Interviewer: The target is a stress-response A/B barrel domain-containing protein from Actinomycetes.

Target sequence: MIYHGNRFTFRPGVPREQLDQALESLRNQGRAIPSVRSFVVGRDHGGEFEWGATFVIDDLDGYWEYLVHPSHLHTDRVGLPLVDRFESFDITDDPDPEFGAKVAALHRRRFESDPELTALITGLGSYTGSGAPAPRQG

Starting minibinder: MRERLRAFFASLVRDAIGLDREARHRVKAARRDELVGIQKDAIASGEGFDVDLFFEELQRARAILDEDERRRRQ

Co-folded model of the target and the binder:
């Protein structure tokens, strides 16, 4: 079982209608993606971020279905331009010590094939967490 | 592709340095199609797109811009 999620903060001055549209697109992911068992979208409390979303997914095959689903791609297009800081997380009871590397590989596979996604990621003020490649040693 | 990505991010930093956070977002948005073209060319050539290189250069650019912002807030 994978608890996949994001924490984010919108850019200053985002119109409320656009903010509401982006948040609703996250809820639509939870409704439309078959591999998502349950979801929460709302305010993030206790840390530096304002908003968050969490999606419960059975395994890495379901995770890939989620990543490439049209409703997830839609949120990338309408939501990422509005976001300043973005962090992804993946909490799992899967004991595989390679789990984090496998998640990162799924994200890398998507970035390799989607020029619009990598361009949208460039627009973020920060992009950290389980979906971001680890810095190279150097 | 390494040279194109380095040139892109070097010029992006040059355009964004000294700007406030909202103006930086506008500069990045205005240059989105250029970055799309770099990746499309790498895919079309059969070379592929080196995601690790992309993120290395992006993080270097962000570190420069973050340092500029921190200096200006003092």
């Amino acid at each position: 079982m994978i608890y996949h999620g994001n924490r984010f903060t919108f850019r200053p001055g985002v119109p409320r209608e656009q903010l509401d549209q982006a948040l609703e697109s996250l809820r639509n992911q939870g409704r439309a993606i078959p591999s998502v068992r349950s979801f929460v979208v709302g305010r993030d409390h206790g840390g530096e971020f304002e908003w968050g979303a969490t999606f419960v997914i059975d395994d890495l095959d379901g995770y890939w279905e989620y990543l490439v689903h049209p409703s997830h791609l839609h949120t990338d297009r309408v939501g990422l331009p509005l976001v300043d800081r973005f962090e992804s997380f993946d909490i799992t009871d899967d004991p595989d010590p390679e789990f984090g590397a496998k998640v990162a590989a799924l994200h890398r596979r998507r970035f390799e094939s989607d020029p619009e996604l990598t361009a949208l990621i460039t627009g973020l003020g920060s992009y950290t967490g389980s979906g971001a490649p680890a810095p190279r040693q150097g | 592709m390494r040279e194109r990505l380095r040139a892109f991010f070097a010029s992006l930093v040059r355009d964004a340095i000294g700007l406030d956070r909202e103006a930086r977002h506008r500069v990045k948005a205005a240059r989105r199609d250029e970055l799309v073209g770099i990746q499309k060319d790498a895919i079309a050539s059969g070379e592929g797109f080196d995601v690790d290189l992309f993120f290395e250069e992006l993080q270097r650019a962000r570190a420069i811009l973050d340092e500029d912002e921190r200096r200006r807030r003092q």

Designer: The structures and binding effects are a model's presumably reasonable guesses, computed rather than measured.

Interviewer: What does L58R do in the binder's third helix, where leucine rests against target T122?

Designer: It is computed to be unfavorable. Arginine hydrogen-bonds to the backbone of target I121 and L124, but binder R62 loses those same bonds, so it probably just displaces its neighbor.

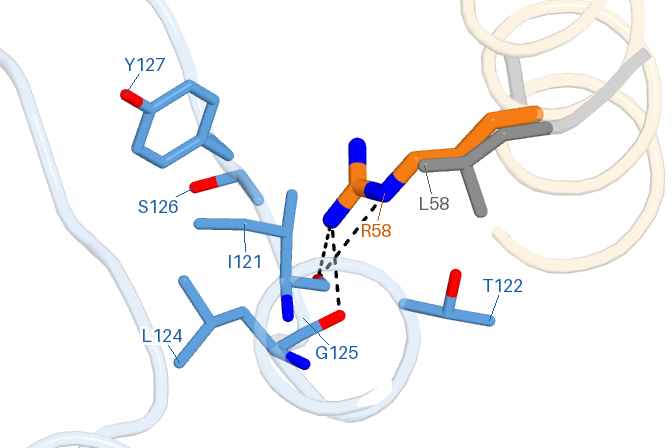
Binder L58R near target I121, T122 and L124, with the old side chain gray, the new one orange and target residues blue. Throughout, dashed lines are the polar contacts of just the one model drawn; some don't hold up in repeat predictions, and the text doesn't count them.

Interviewer: And F55L? That phenylalanine contacts target F111, I121, Y127 and P133.

Designer: The modelled interaction gets stronger, making this the template, the design later substitutions build on. Leucine touches target F111, P133 and P135, while binder D52 gains contacts with P135 and R136. The smaller side chain may let the target's tail settle closer.

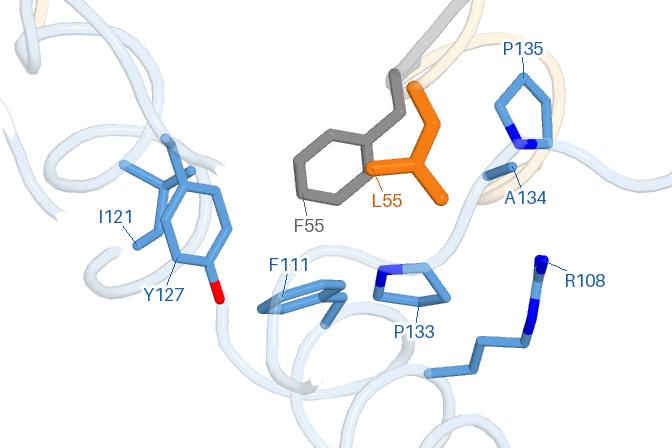
F55L amid target F111, I121, Y127, P133 and P135.

Interviewer: What if L55W replaces that leucine beside target F111 and the prolines?

Designer: The prediction is essentially unchanged, so leucine stays. Tryptophan reaches target Y127, A132 and P133, but binder D52 loses its new contacts, perhaps cancelling the gain.

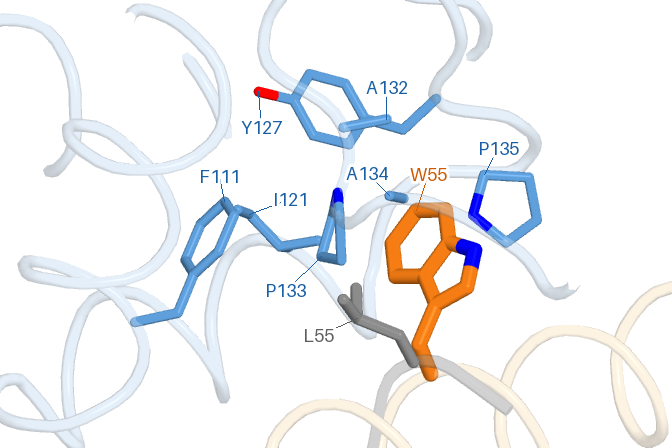
L55W with target F111, Y127, A132 and P133.

Interviewer: How about F49Y, in the binder's loop? Phenylalanine only grazes target F111, E112 and T118.

Designer: It underperforms badly in silico. Tyrosine hydrogen-bonds to target T118, while binder Q39 loses its bond to the F111 backbone. The two polar groups may compete for one spot.

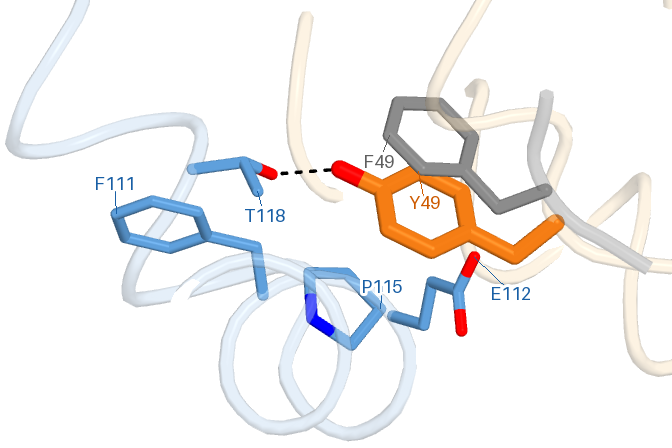
F49Y beside target F111, E112 and T118.

Interviewer: Q39N shortens that second-helix glutamine, which touches target P115 and hydrogen-bonds to T118 and the F111 and E112 backbone. What follows?

Designer: It is predicted to impair binding severely. Only the P115 contact survives, presumably because asparagine cannot reach the bonding partners.

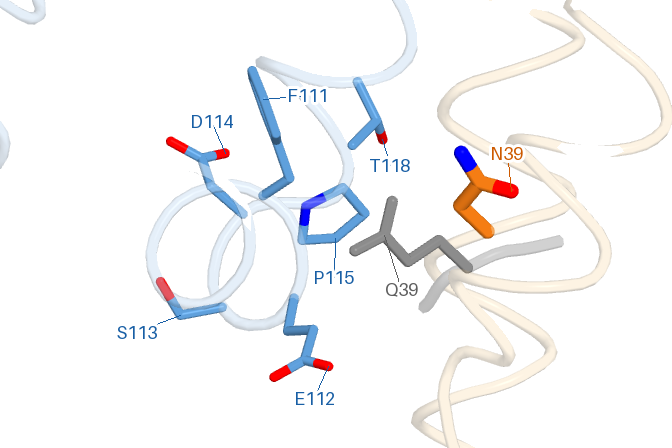
Q39N facing target F111, E112, P115 and T118.

Interviewer: What about K28I, F49Y and D50S together? Lysine touches target G123 and bonds to the L124 backbone, F49 makes glancing contacts, and D50 has no steady partner.

Designer: The variant is far inferior by the score. Isoleucine touches target T122 instead, tyrosine again bonds to T118, and serine finds no partner. Binder H25 also lets go of target D84. Blame cannot be apportioned, though F49Y was already costly alone.

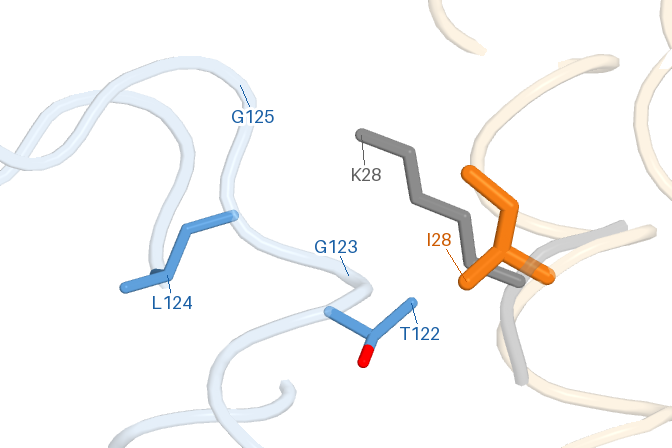
K28I near target T122, G123 and L124.

Interviewer: Take E22P, V36A and L55K. The original residues pair with target R11, touch P115 and lie against F111 and the tail prolines, respectively.

Designer: The modelled interaction gets much weaker. Alanine still touches P115, but proline loses the salt bridge and may strain the helix, and lysine brings a positive charge near target R108. Several of these could contribute.

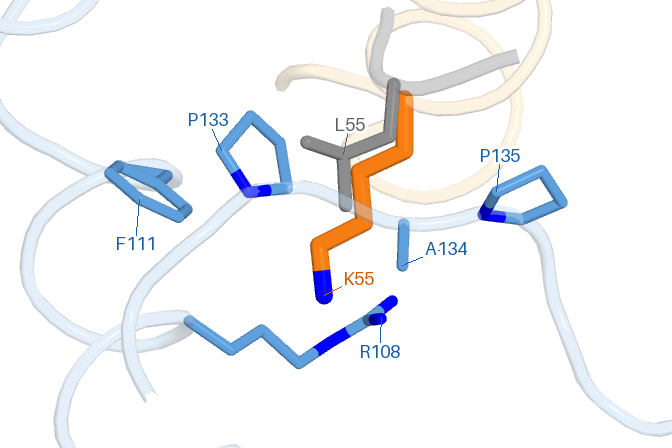
L55K beside target R108, F111 and P133.

Interviewer: And K28A, I43A and L55F? K28 holds the target's G123–L124 turn, I43 brushes E112 and P115, and L55 sits by F111.

Designer: This variant underperforms in silico. Phenylalanine regains its original contacts, while the alanines touch little or nothing. Losing lysine's backbone bond and undoing F55L are both plausible costs.

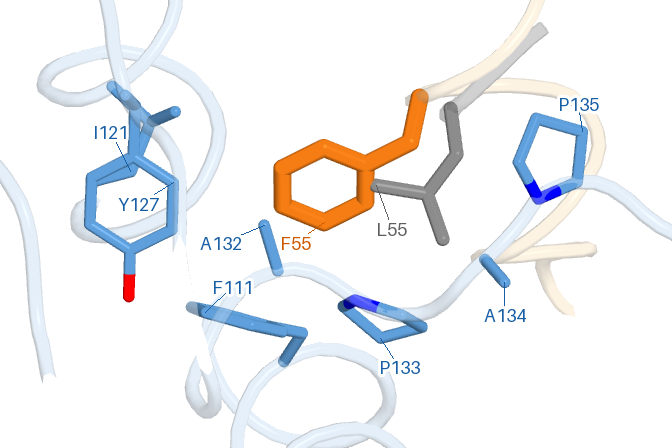
L55F amid target F111, I121, Y127 and P133.

Interviewer: Consider Q39R, V51W and R62H. Q39 bonds around target T118, V51 nestles against R108, F111 and E112, and R62 bonds to the I121 and L124 backbone.

Designer: They are computed to be highly unfavorable. No reliable pose emerges, so contacts cannot explain it; crowding at 39 and 51 is one guess.

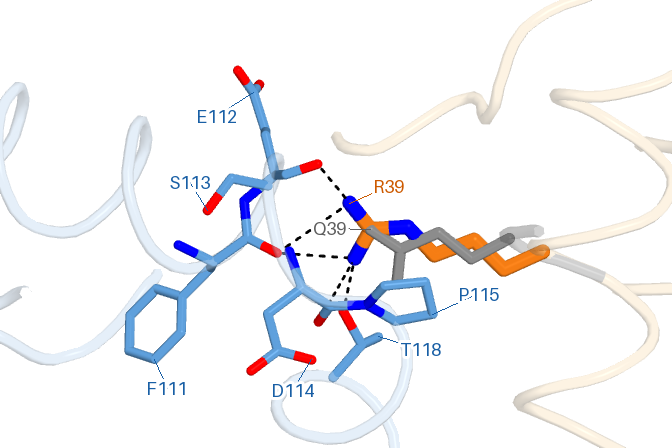
Q39R with target F111, E112, P115 and T118.

Interviewer: What does K28I do alone, replacing the lysine at target G123 and L124?

Designer: Predicted binding is greatly impaired. Isoleucine touches T122 but has no side-chain donor for the L124 backbone, which probably matters in this template.

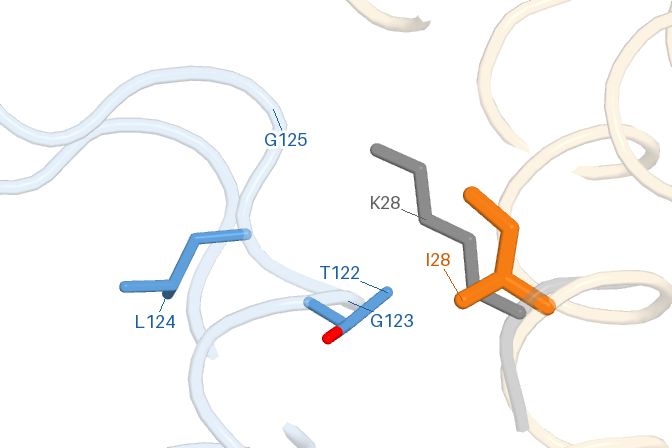
K28I beside target T122, G123 and L124.

Interviewer: How does F9M fare? This first-helix phenylalanine leans on target T122.

Designer: It is far inferior by the score. Methionine scarcely reaches T122. That seems a small loss for such an effect, so the ring may also brace the binder's helices.

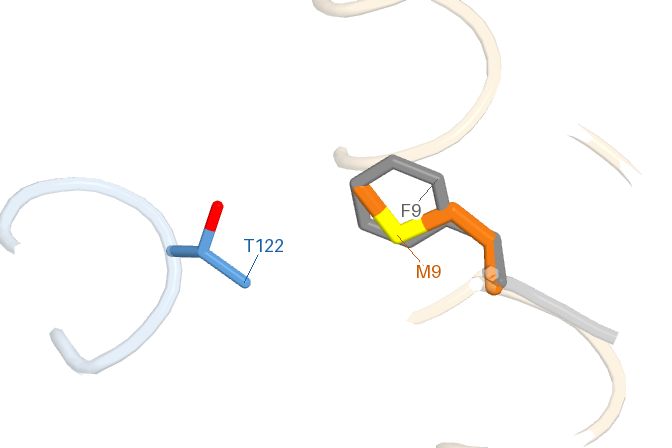
F9M near target T122.

Interviewer: Then H25A, K28F and R32Y? Histidine touches target R11 and bonds to D84 and G123, lysine bonds to L124, and arginine lies across A119 and L120.

Designer: Together they weaken the modelled interaction sharply. Alanine keeps only R11, phenylalanine touches T122 and G123, and tyrosine adds E116. Several hydrogen bonds and binder E22's salt bridge disappear, suggesting that added ring contacts cannot replace these polar links.

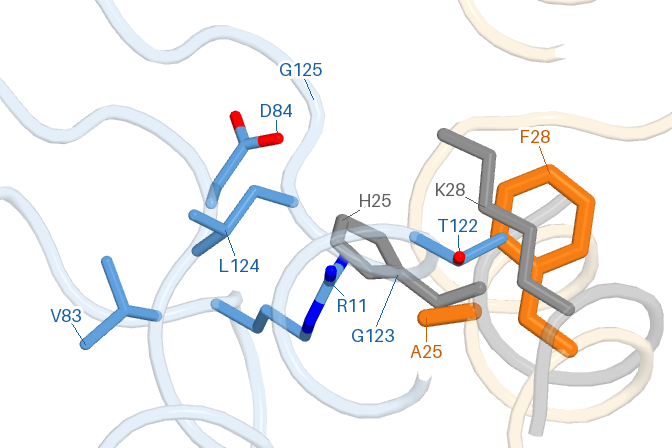
H25A and K28F near target R11, D84, G123 and L124.

Interviewer: What about R21A, where arginine forms a salt bridge with target D84?

Designer: It is computed to be unfavorable. Alanine has no steady contact, and binder H25 shifts from D84 toward target R11 and P81. Leaving the acid unpaired is the likely cost.

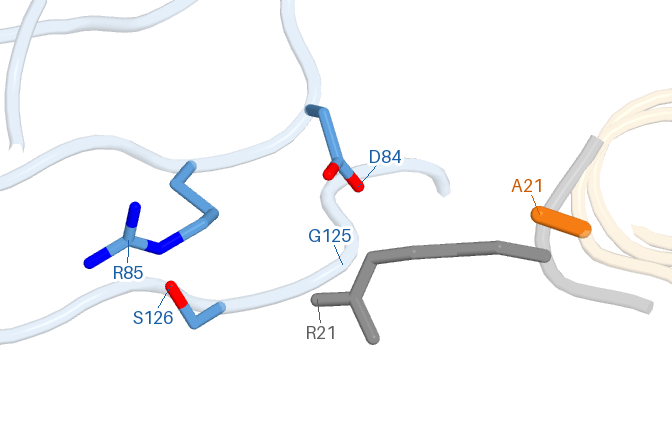
R21A opposite target D84.

Interviewer: And F9N, again replacing the ring against target T122?

Designer: It underperforms heavily in silico, with no dependable pose. As with methionine, the ring's packing may be missed, and asparagine is also polar.

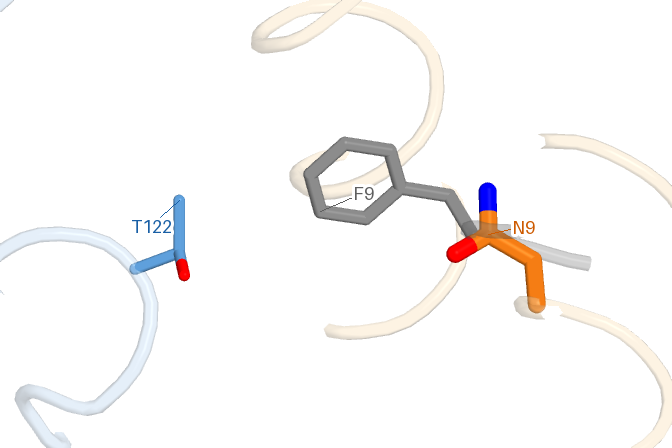
F9N near target T122.

Interviewer: Suppose we combine R32L, D52N and Q59I. R32 covers target A119 and L120, D52 pairs with R108 and R136, and Q59 touches P135.

Designer: The combination is predicted to impair binding greatly. Leucine trades L120 for T122, and isoleucine keeps P135. Asparagine still hydrogen-bonds but loses both salt bridges, a plausible cause, though not an isolated one.

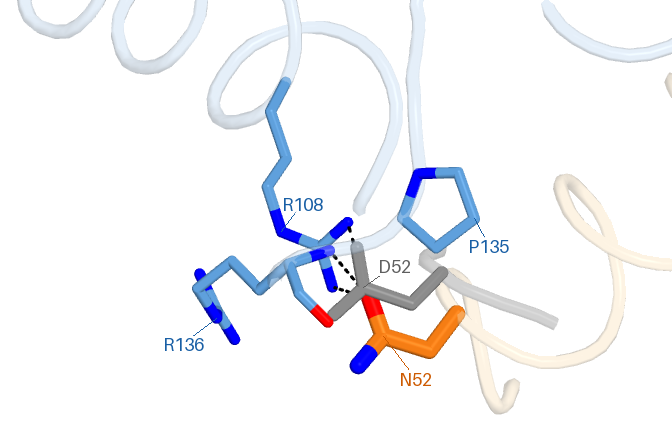
D52N with target R108, P135 and R136.

Interviewer: What happens with R62Y? Arginine touches target S126 and bonds to the I121 and L124 backbone.

Designer: The variant is inferior by the score. Tyrosine lies along target G125 to Y127 but bonds only to I121. Arginine's multiple donors probably suit this backbone better.

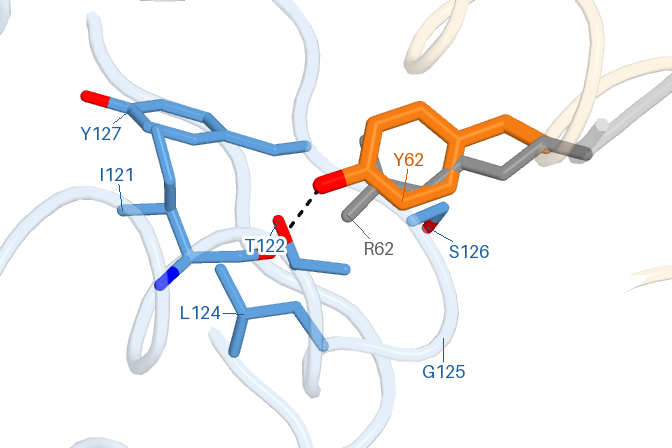
R62Y beside target I121, L124 and G125 to Y127.

Interviewer: How about Q39L, F49Y and L55W? Q39 bonds to target F111, E112 and T118, F49 skims the same residues, and L55 contacts F111, P133 and P135.

Designer: This variant outperforms in silico and becomes the template. Leucine packs against target P115 and T118, and tyrosine bonds to T118 and the F111 and D114 backbone. Tryptophan spans I121, Y127 and A132 to A134. Binder K40 gains a salt bridge to target E116, although K28 loses its backbone bond.

Alone, F49Y was costly and L55W neutral, so the effect depends on context. Removing glutamine may free the polar site for tyrosine, but Q39L is never tested alone.

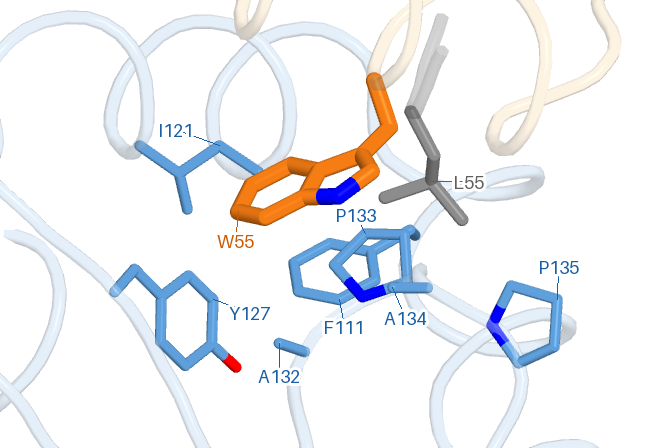
L55W amid target I121, Y127 and A132 to A134.

Interviewer: And D50S by itself? That loop aspartate now sits near target E112.

Designer: It is predicted to improve binding and joins the template. Serine only brushes E112, probably relieving repulsion between the acids, and binder F9 and F54 gain contact with target T122.

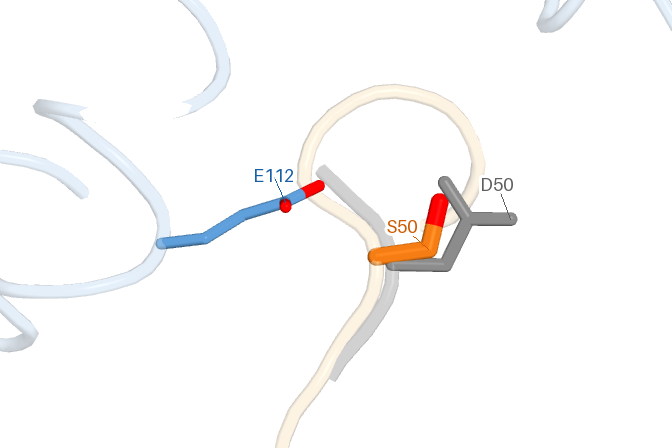
D50S beside target E112.

Interviewer: What of L35K, K40R and S50N? Leucine covers target A119 and T122, lysine touches P115 and pairs with E116, and serine grazes E112.

Designer: They are computed to be strongly unfavorable, and the pose is too uncertain to read. Burying a charge at 35 is a suspect, but the substitutions cannot be separated.

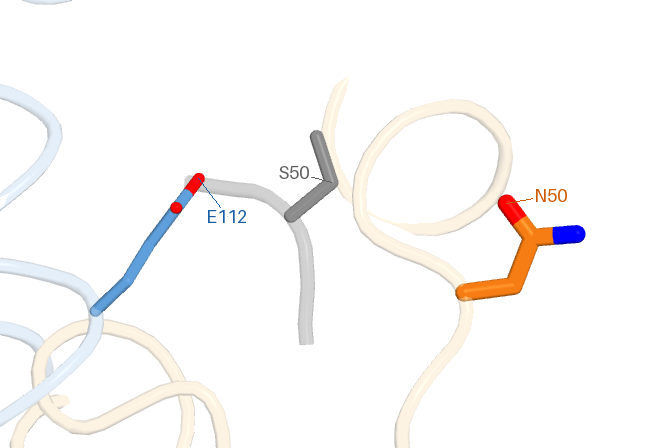
S50N near target E112, with the variant laid onto the template's pose.

Interviewer: Which design comes out best?

Designer: The one carrying Q39L, F49Y, D50S and F55W relative to the start. It is far superior by the score, with a confidently predicted interface.

Final sequence: MRERLRAFFASLVRDAIGLDREARHRVKAARRDELVGILKDAIASGEGYSVDLFWEELQRARAILDEDERRRRQ

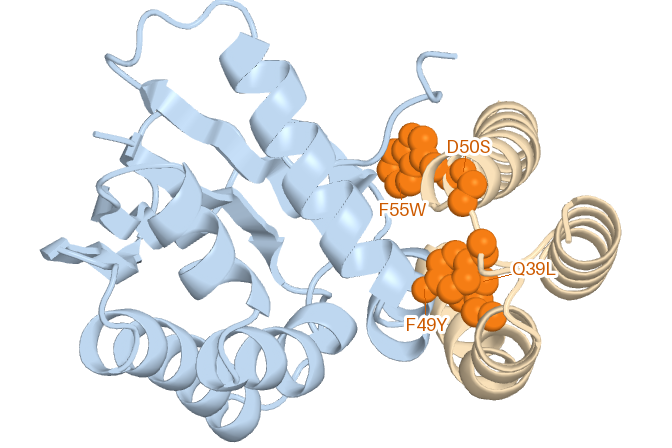
The whole final complex, with the target pale blue, the binder pale orange and side chains that differ from the start as orange spheres.

Interviewer: So what does this target want from a binder?

Designer: The predictions favor nonpolar packing along the target's P115–T122 helix, from binder F9, L35, L39, F54 and L58. They favor tyrosine at 49, bonding to target T118 and nearby backbone, when accompanied by L39 and W55. That tryptophan meets target I121, Y127 and P133, though leucine did as well in the earlier template.

Around this core, they favor complementary charges: binder R21 with target D84, E22 with R11, K40 with E116 and D52 with R108. Position 50 prefers a small neutral residue, and 62 an arginine for the target's backbone. Lysine is the safer choice at 28, although its contacts fade in the final model.

They disfavor an acid beside target E112, a second arginine competing with binder R62, and swapping the ring at 9 for a flexible or polar side chain. Near target T118, they warn against asparagine at 39, or tyrosine at 49 while glutamine still occupies 39.